Q: The target is the protein component of ribonuclease P from Selenomonadaceae, and the binder is a nanobody.

Target sequence: MNKLRYTLPRARMIKRRGDFQLVYHKGRSVPGRRMILYVLRDPRVAGKVGFAAGKKLGCAAVRSRTKRLMREAYRLMQHDLRQDVGILLVGRAGLAACKMQDAADELRNLARRAKILAAGRTARAEEQL

Starting nanobody: QVQLVESGGGLVQPGGSLRLSCAASGFTISDYSMTWVRQAPGKGPEWIAVIYDFGETYRTDSTKGRFTISRDNAKNTLYLQMTSLKPEDTALYYCAKFVNVYTMLEYRGPGTQVTVSS

Co-folded model of the target and the binder:
């Protein structure tokens, strides 16, 4: 898992139960068709991302692919997201059968609804004109 | 175009208090999460307190509740109220746009020196 430019270092991943519980219970949920986005504005988890696939989704292979698809979608658009939040992506039924682009498109829509899309410096300057 | 200018530092005795100010121009501070960060000689930057765009505040545990972040949106100014100062608080203090624990110094000002010495 050596990630250089668009990498997702292990330190940025939510692996501790306490961090998962914090985002899951205190965060704002934004449900989508194939995944649920949880967002928490808290410096303890800022810049961290977690992925979950519950037992209801099926066997281990289905759950593993579900988490991988969400991770890969996040990696594609991570620079478009504000990093001052903690994020948890929870897979829903049918995500494992989707294409990567479908997962990325849904994540972008959920991020827009959650108001966590990052404004670039160039976009900020143009807005002020 | 974005500018942050810190002030209010200085030399203070242990147990003393200071109020740091950070005047912002070129953007509205209430649209962003803002932070105070300190850097002691020979150490990396350490976030002290964060205020989110909705006004929620958080403090690092290392200062044990002695430092309070606040803002005045009408003056576009961020504050850090520091009390019960200790020699280990000696550092250069910056305000910045809060990004995450890894890149806290984006859009920072030049900083204001706080020196706590008996």
């Amino acid at each position: 898992m050596n990630k250089l430019r668009y990498t997702l270092p292990r330190a940025r991943m939510i692996k501790r139960r306490g961090d998962f519980q914090l985002v899951y219970h205190k965060g704002r949920s934004v449900p989508g068709r194939r995944m649920i986005l949880y967002v928490l504005r808290d410096p303890r988890v800022a810049g961290k991302v977690g992925f979950a696939a519950g037992k209801k989704l099926g066997c281990a292979a289905v759950r593993s692919r579900t988490k991988r698809l969400m991770r890969e979608a996040y990696r594609l658009m991570q620079h478009d997201l504000r990093q001052d939040v903690g994020i948890l992506l929870v897979g829903r039924a049918g995500l494992a059968a989707c294409k990567m682009q479908d997962a990325a498109d849904e994540l972008r829509n959920l991020a827009r609804r959650a108001k966590i899309l990052a404004a670039g410096r160039t976009a900020r300057a143009e807005e002020q004109l | 175009q974005v500018q942050l200018v810190e002030s209010g530092g200085g030399l203070v005795q242990p147990g003393g208090s200071l109020r740091l100010s950070c005047a912002a121009s070129g953007f509205t501070i209430s649209d962003y999460s803002m932070t105070w960060v300190r850097q002691a000689p020979g150490k990396g930057p350490e976030w002290i307190a964060v205020i989110y765009d909705f006004g929620e505040t958080y403090r690092t545990d290392s200062t044990k509740g002695r430092f309070t972040i606040s803002r005045d949106n009408a003056k576009n100014t961020l504050y850090l109220q520091m009390t019960s100062l200790k020699p280990e608080d000696t550092a250069l203090y910056y305000c910045a746009k809060f990004v995450n624990v890894y890149t806290m110094l984006e859009y920072r000002g030049p900083g204001t020196q706080v020196t706590v010495s008996s």

How does this design sit on the target?

A: It has no settled placement, so none of its contacts can be trusted. All structures and binding changes here come from computation, not experiment. Residues are numbered sequentially along each chain, without an antibody numbering scheme. Each mutant is compared with the parent, meaning the best design up to that point.

Q: What does Val99→Ser do in the nanobody's CDR3 loop?

A: Computed binding goes down. A branched, nonpolar side chain gives way to a small polar one, but neither version is reliably placed on the target, so contacts cannot explain the loss. Val99 stays.

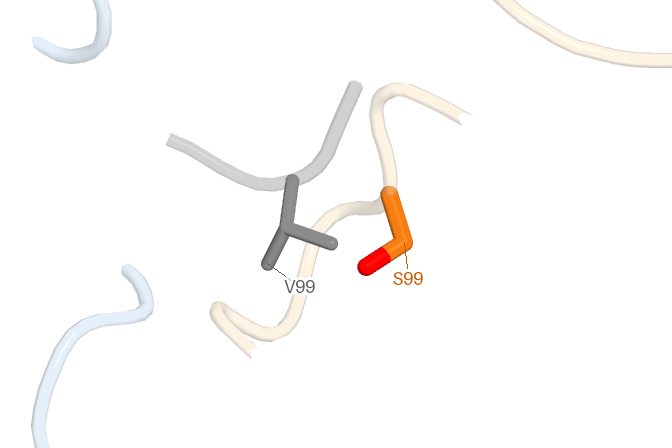
Val99→Ser, with the old side chain in gray and the new in orange; target residues, blue in these close-ups, are too distant to appear here. These views use one predicted model apiece and draw its polar contacts as dashes; some don't hold up in repeat predictions, and the text doesn't count them.

Q: And Asp53→Ile, in CDR2?

A: It is predicted to weaken binding. The mutation exchanges a negative charge for a hydrocarbon side chain, and the nanobody's position remains uncertain. The parent keeps Asp53.

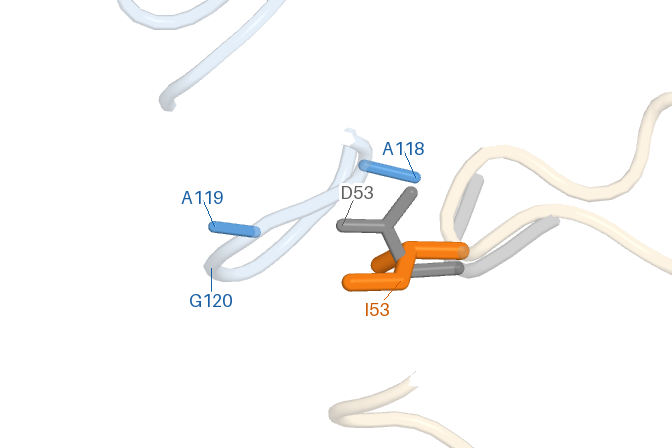
Asp53→Ile, shown with target residues Ala118, Ala119 and Gly120.

Q: How does Phe98→Tyr fare in CDR3?

A: Predicted binding falls, so Phe98 is retained. Tyrosine adds only a hydroxyl to the ring, and without a dependable pose there is no telling what that group meets.

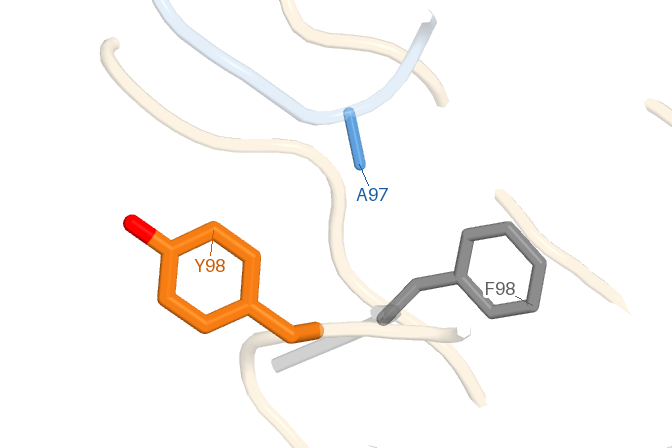
Phe98→Tyr, shown with target residue Ala97.

Q: What about Tyr107→Asp, further along that loop?

A: This lowers computed binding and is set aside. A short acid replaces a broad aromatic ring. The target is rich in arginine and lysine, but adding negative charge here does not settle the nanobody onto a site.

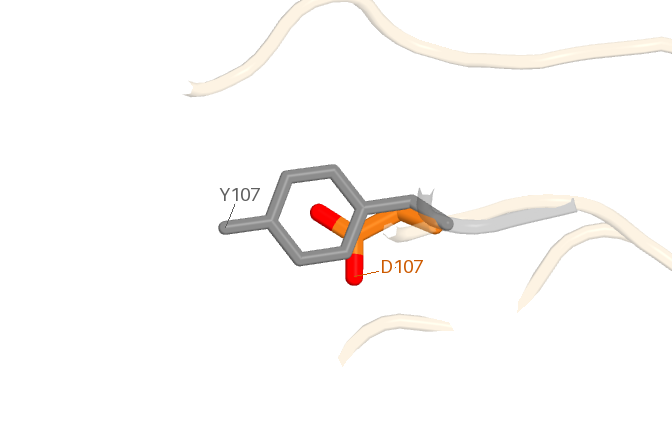
Tyr107→Asp, with no target residue near enough to draw.

Q: What happens with Val50→Asp in CDR2?

A: The mutant is predicted to bind more weakly, and Val50 stays. A charge can be costly where a nonpolar side chain is sheltered from water, though the placement is too uncertain to say whether that applies.

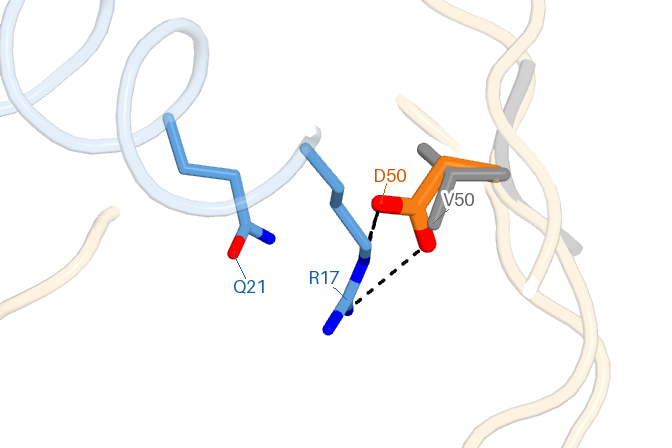
Val50→Asp, shown with target residues Arg17 and Gln21.

Q: And Tyr52→Pro, also in CDR2?

A: Computed binding drops, leaving the parent unchanged. Proline removes the aromatic ring and restricts the backbone. Either could matter, but there is no reliable interface against which to judge them.

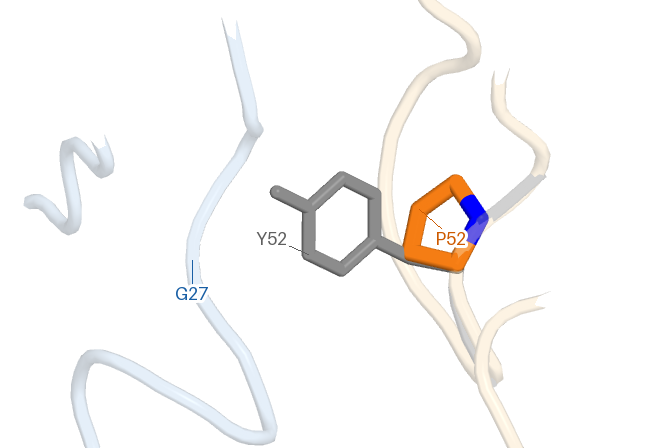
Tyr52→Pro, shown with target residue Gly27.

Q: What does Tyr52→Leu do at the same position?

A: It too is predicted to weaken binding, and the pose is still unresolved. Leucine lacks proline's backbone restriction, so the two results together suggest that something about tyrosine itself is useful. Tyr52 stays.

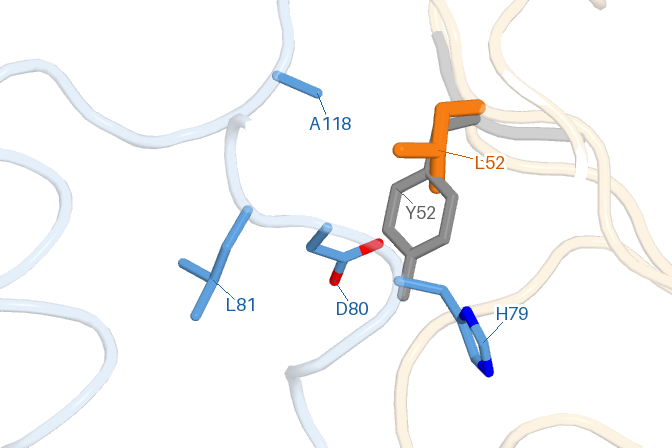
Tyr52→Leu, shown with target residues His79, Asp80, Leu81 and Ala118.

Q: How about Tyr107→Met in CDR3?

A: Modelled binding goes down. A flexible, nonpolar side chain fails to stand in for this tyrosine, just as the acid does, and no trustworthy contacts show why. The starting design remains the parent.

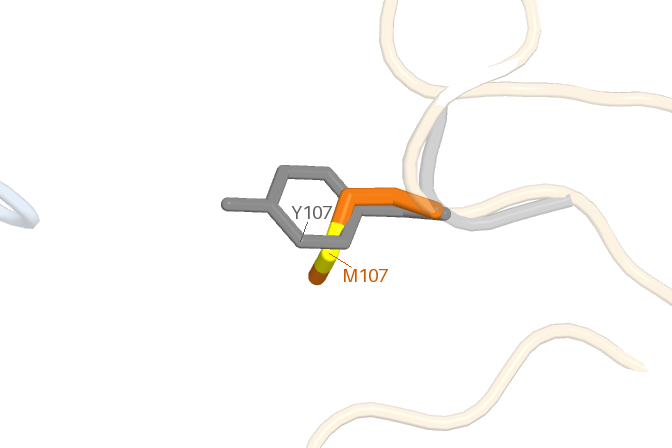
Tyr107→Met, with no target residue within drawing range.

Q: What comes of Tyr58→Trp in CDR2?

A: Computed binding goes up sharply, and this mutant becomes the parent. Where the tyrosine version has no definite placement, this one takes up a clear position. Its Trp58 lies against Asp42 and Pro43 in a target loop and forms a hydrogen bond with that aspartate.

Tryptophan offers a broad face, well suited to a proline ring, along with an NH group that can donate a hydrogen bond. That combination plausibly anchors the nanobody. With a defined pose, the roles of its other residues can also be read.

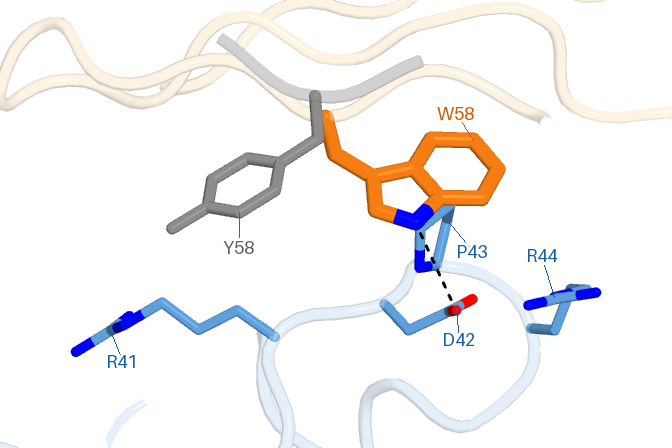
Tyr58→Trp, shown with target residues Arg41, Asp42, Pro43 and Arg44.

Q: With Trp58 in place, what does Val99→Ala do?

A: It is predicted to weaken binding greatly. In the parent, Val99 rests against the target's Gln83 and Ala123, while its backbone hydrogen-bonds to the backbone of target Asp84. With alanine, the nanobody no longer has a reliable pose.

Alanine could in principle make the same backbone bond, so the likely loss is valine's branched bulk, which may hold this stretch of CDR3 in position. Val99 is kept.

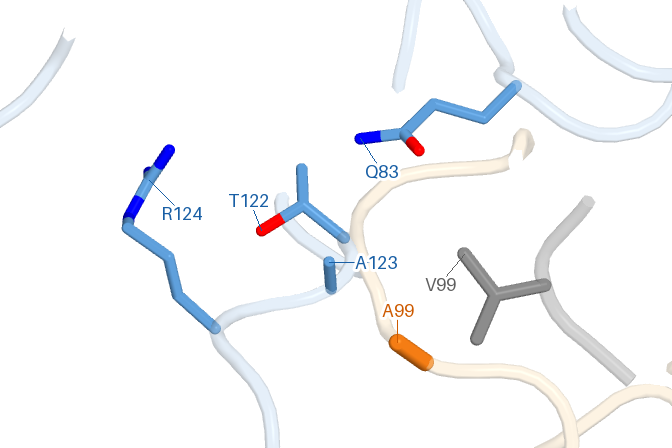
Val99→Ala, shown with target residues Gln83, Thr122, Ala123 and Arg124.

Q: How does Asp53→Ile fare on this parent?

A: Computed binding falls steeply, so Asp53 stays. The nanobody's aspartate forms a salt bridge with target Arg82, although it also sits near the like charge of target Asp84. Isoleucine removes both the attraction and the possible repulsion, and the placement becomes uncertain. The salt bridge appears to be worth much more than any relief from the neighbouring acid.

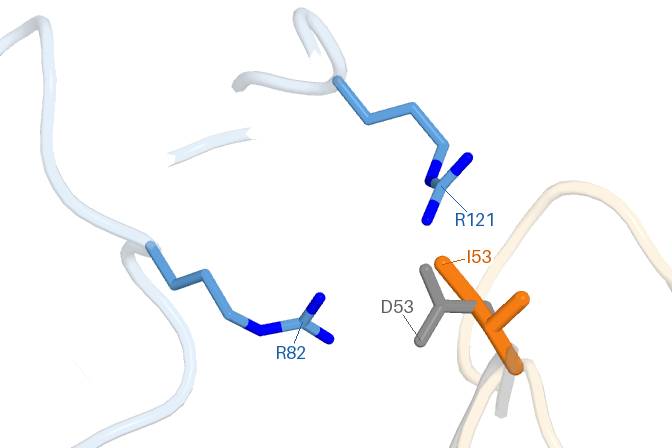
Asp53→Ile, shown with target residues Arg82 and Arg121.

Q: And Tyr52→Pro, now alongside Trp58?

A: The predicted loss of binding is large. The parent's Tyr52 lies against target Arg41 and Asp84, spanning two loops of the site, whereas the proline mutant has no well-defined position. Losing that ring is a plausible cause, consistent with the earlier leucine result, and proline may also distort CDR2. The tyrosine is retained.

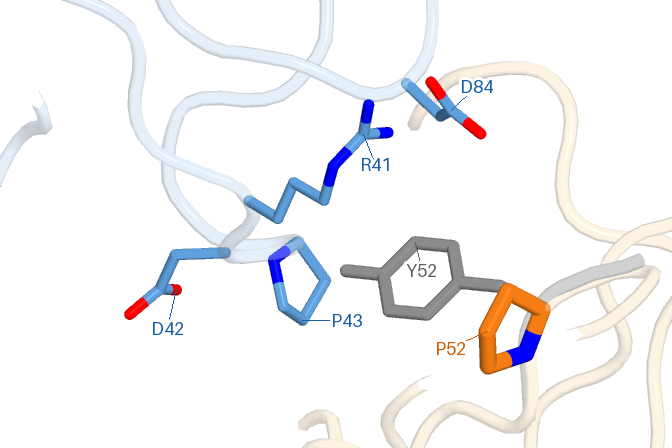
Tyr52→Pro, shown with target residues Arg41, Asp42, Pro43 and Asp84.

Q: What does Phe54→Trp do in CDR2?

A: Computed binding goes down, and the mutation is not carried forward. Phenylalanine sits against the target's Arg41 and Arg82, and tryptophan touches the same residues. The contacts therefore do not explain the decline, although they show that the larger ring gains no new partner.

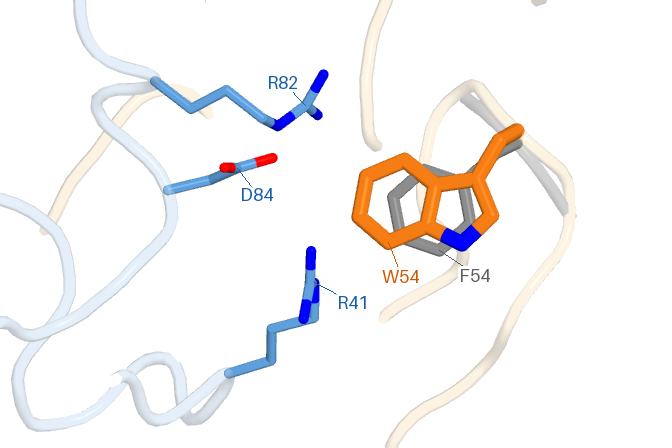
Phe54→Trp, shown with target residues Arg41, Arg82 and Asp84.

Q: What about Tyr102→Gln in CDR3?

A: This is predicted to weaken binding. The nanobody's Tyr102 presses against Ala11 and Arg12 in a target helix and against target Gly47, and it hydrogen-bonds to the backbone of that alanine. Glutamine only grazes Ala11 and Arg12. Although it can form hydrogen bonds, its slender side chain apparently cannot replace the surface of a ring. The parent stands.

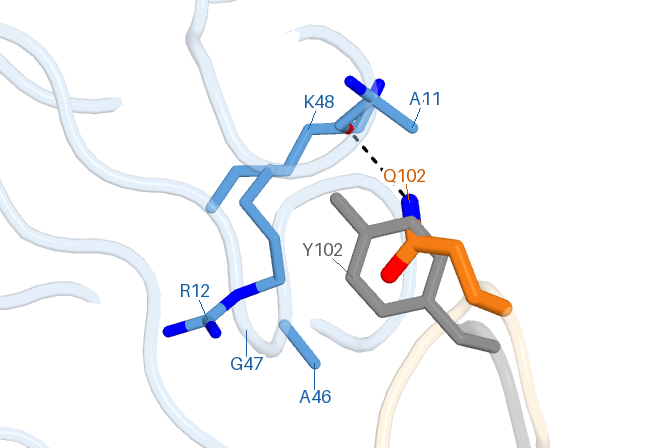
Tyr102→Gln, shown with target residues Ala11, Arg12, Ala46, Gly47 and Lys48.

Q: Back in CDR2, what happens with Phe54→Asp?

A: Computed binding goes up. In place of a ring resting against target Arg41 and Arg82, the nanobody has an aspartate that forms a salt bridge with Arg41. Its nearby Glu56, though unchanged, also gains packing and a salt bridge with that arginine.

Given the tryptophan result, this position seems to benefit more from complementary charge than from aromatic bulk, and part of the gain may come through Glu56. The new parent carries Phe54→Asp + Tyr58→Trp.

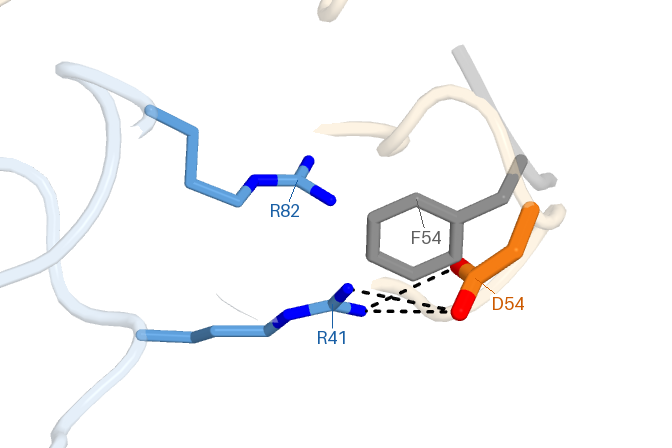
Phe54→Asp, shown with target residues Arg41 and Arg82.

Q: What does Glu56→Asp do to that arrangement?

A: Predicted binding is essentially unchanged. The shorter acid keeps the salt bridge to target Arg41 but gives up glutamate's packing against it. This suggests that the extra length and packing contribute little as long as the charge can reach. With no clear advantage to the mutant, the parent keeps Glu56.

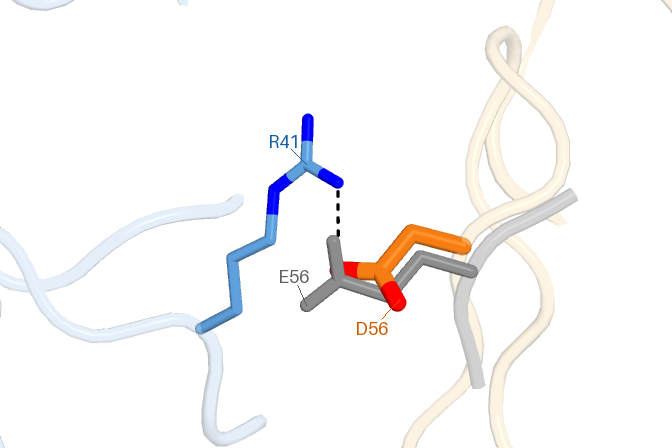
Glu56→Asp, shown with target residue Arg41.

Q: How does Tyr102→Phe fare?

A: It is predicted to strengthen binding. In the current parent, Tyr102 hydrogen-bonds to the backbone of target Ala11 and Arg12 and lies against those residues as well as target Gly47 and Lys48. Phenylalanine gives up the hydrogen bonding and the Gly47 contact, but stays against Ala11, Arg12 and Lys48.

The contacts alone do not account for a gain. One possibility is that the hydroxyl's bonds fail to repay the cost of taking it out of water. Together with the glutamine result, this points to the ring as the useful part. Phe102 joins Asp54 and Trp58 in the parent.

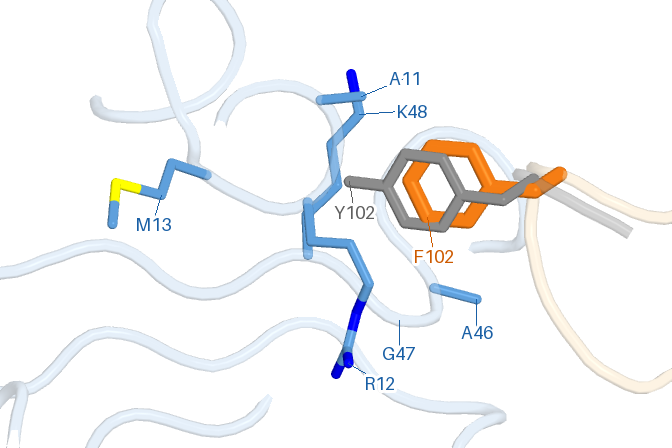
Tyr102→Phe, shown with target residues Ala11, Arg12, Met13, Ala46, Gly47 and Lys48.

Q: And Asp53→Leu in CDR2?

A: Computed binding goes down, so Asp53 is kept. Its salt bridge to target Arg82 disappears, and leucine finds no consistent partner. Elsewhere, the nanobody's Ser33 loses its hydrogen bond to target Asp84, and its Glu56 loses packing against target Arg41. As with isoleucine, a nonpolar side chain seems a poor match here, and the wider losses suggest that the aspartate helps keep neighbouring contacts aligned.

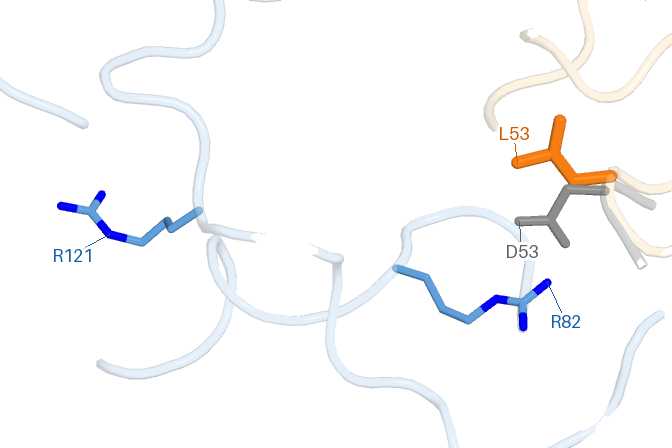
Asp53→Leu, shown with target residues Arg82 and Arg121.

Q: Which design ranks highest overall, and how does it sit?

A: The nanobody with Phe54→Asp + Tyr58→Trp + Tyr102→Phe. Its computed binding is far stronger than that of the starting design, and its interface is predicted with confidence.

Its sequence is: QVQLVESGGGLVQPGGSLRLSCAASGFTISDYSMTWVRQAPGKGPEWIAVIYDDGETWRTDSTKGRFTISRDNAKNTLYLQMTSLKPEDTALYYCAKFVNVFTMLEYRGPGTQVTVSS

It sits mainly on two target loops, one around Arg41 to Gly47 and the other around Arg82 to Asp84. CDR3 also reaches the target's Lys48 in a strand and its Ala11 and Arg12 in a helix.

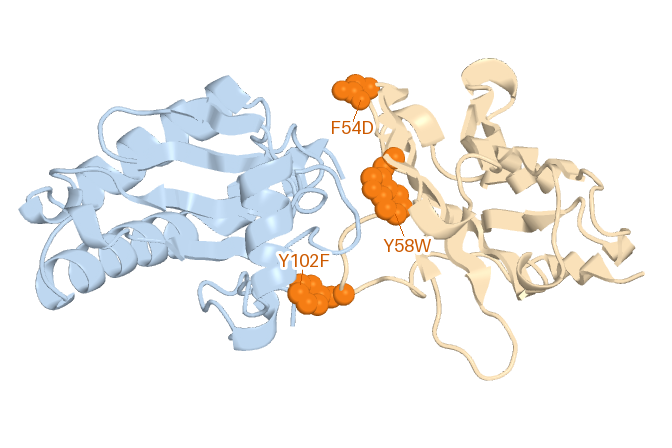
The whole final complex, with the target in pale blue, the nanobody in pale orange and the side chains that differ from the start as orange spheres.

Q: What does this target want from a binder?

A: The predictions favor acids in CDR2 facing the target's arginines: binder Asp53 for Arg82, and binder Asp54 with either glutamate or aspartate at 56 for Arg41. Location matters, since aspartate at binder position 50 or 107 lowers computed binding in the starting design.

They also favor particular aromatic rings. Binder Trp58, against target Asp42 and Pro43, brings the largest predicted gain. That proline is also covered by the binder's Val50, Phe98 and framework Trp47. Binder Tyr52 spans target Arg41 and Asp84, while at binder position 102 phenylalanine suits the helix better than tyrosine does.

In CDR3, the modelled interface relies on close packing and backbone pairing, with binder Val99 bonded to target Asp84 and binder Val101 to target Ala46. Hydrogen bonds also link binder Asn100 to target Gln83 and, from CDR1, binder Ser33 to target Asp84, though no mutant tests positions 33, 47, 100 or 101.

The changes to avoid in the binder, by these predictions, are a nonpolar replacement for the acid at 53, a smaller side chain at 99, loss of the ring at 52 or 102, and a larger ring at 54.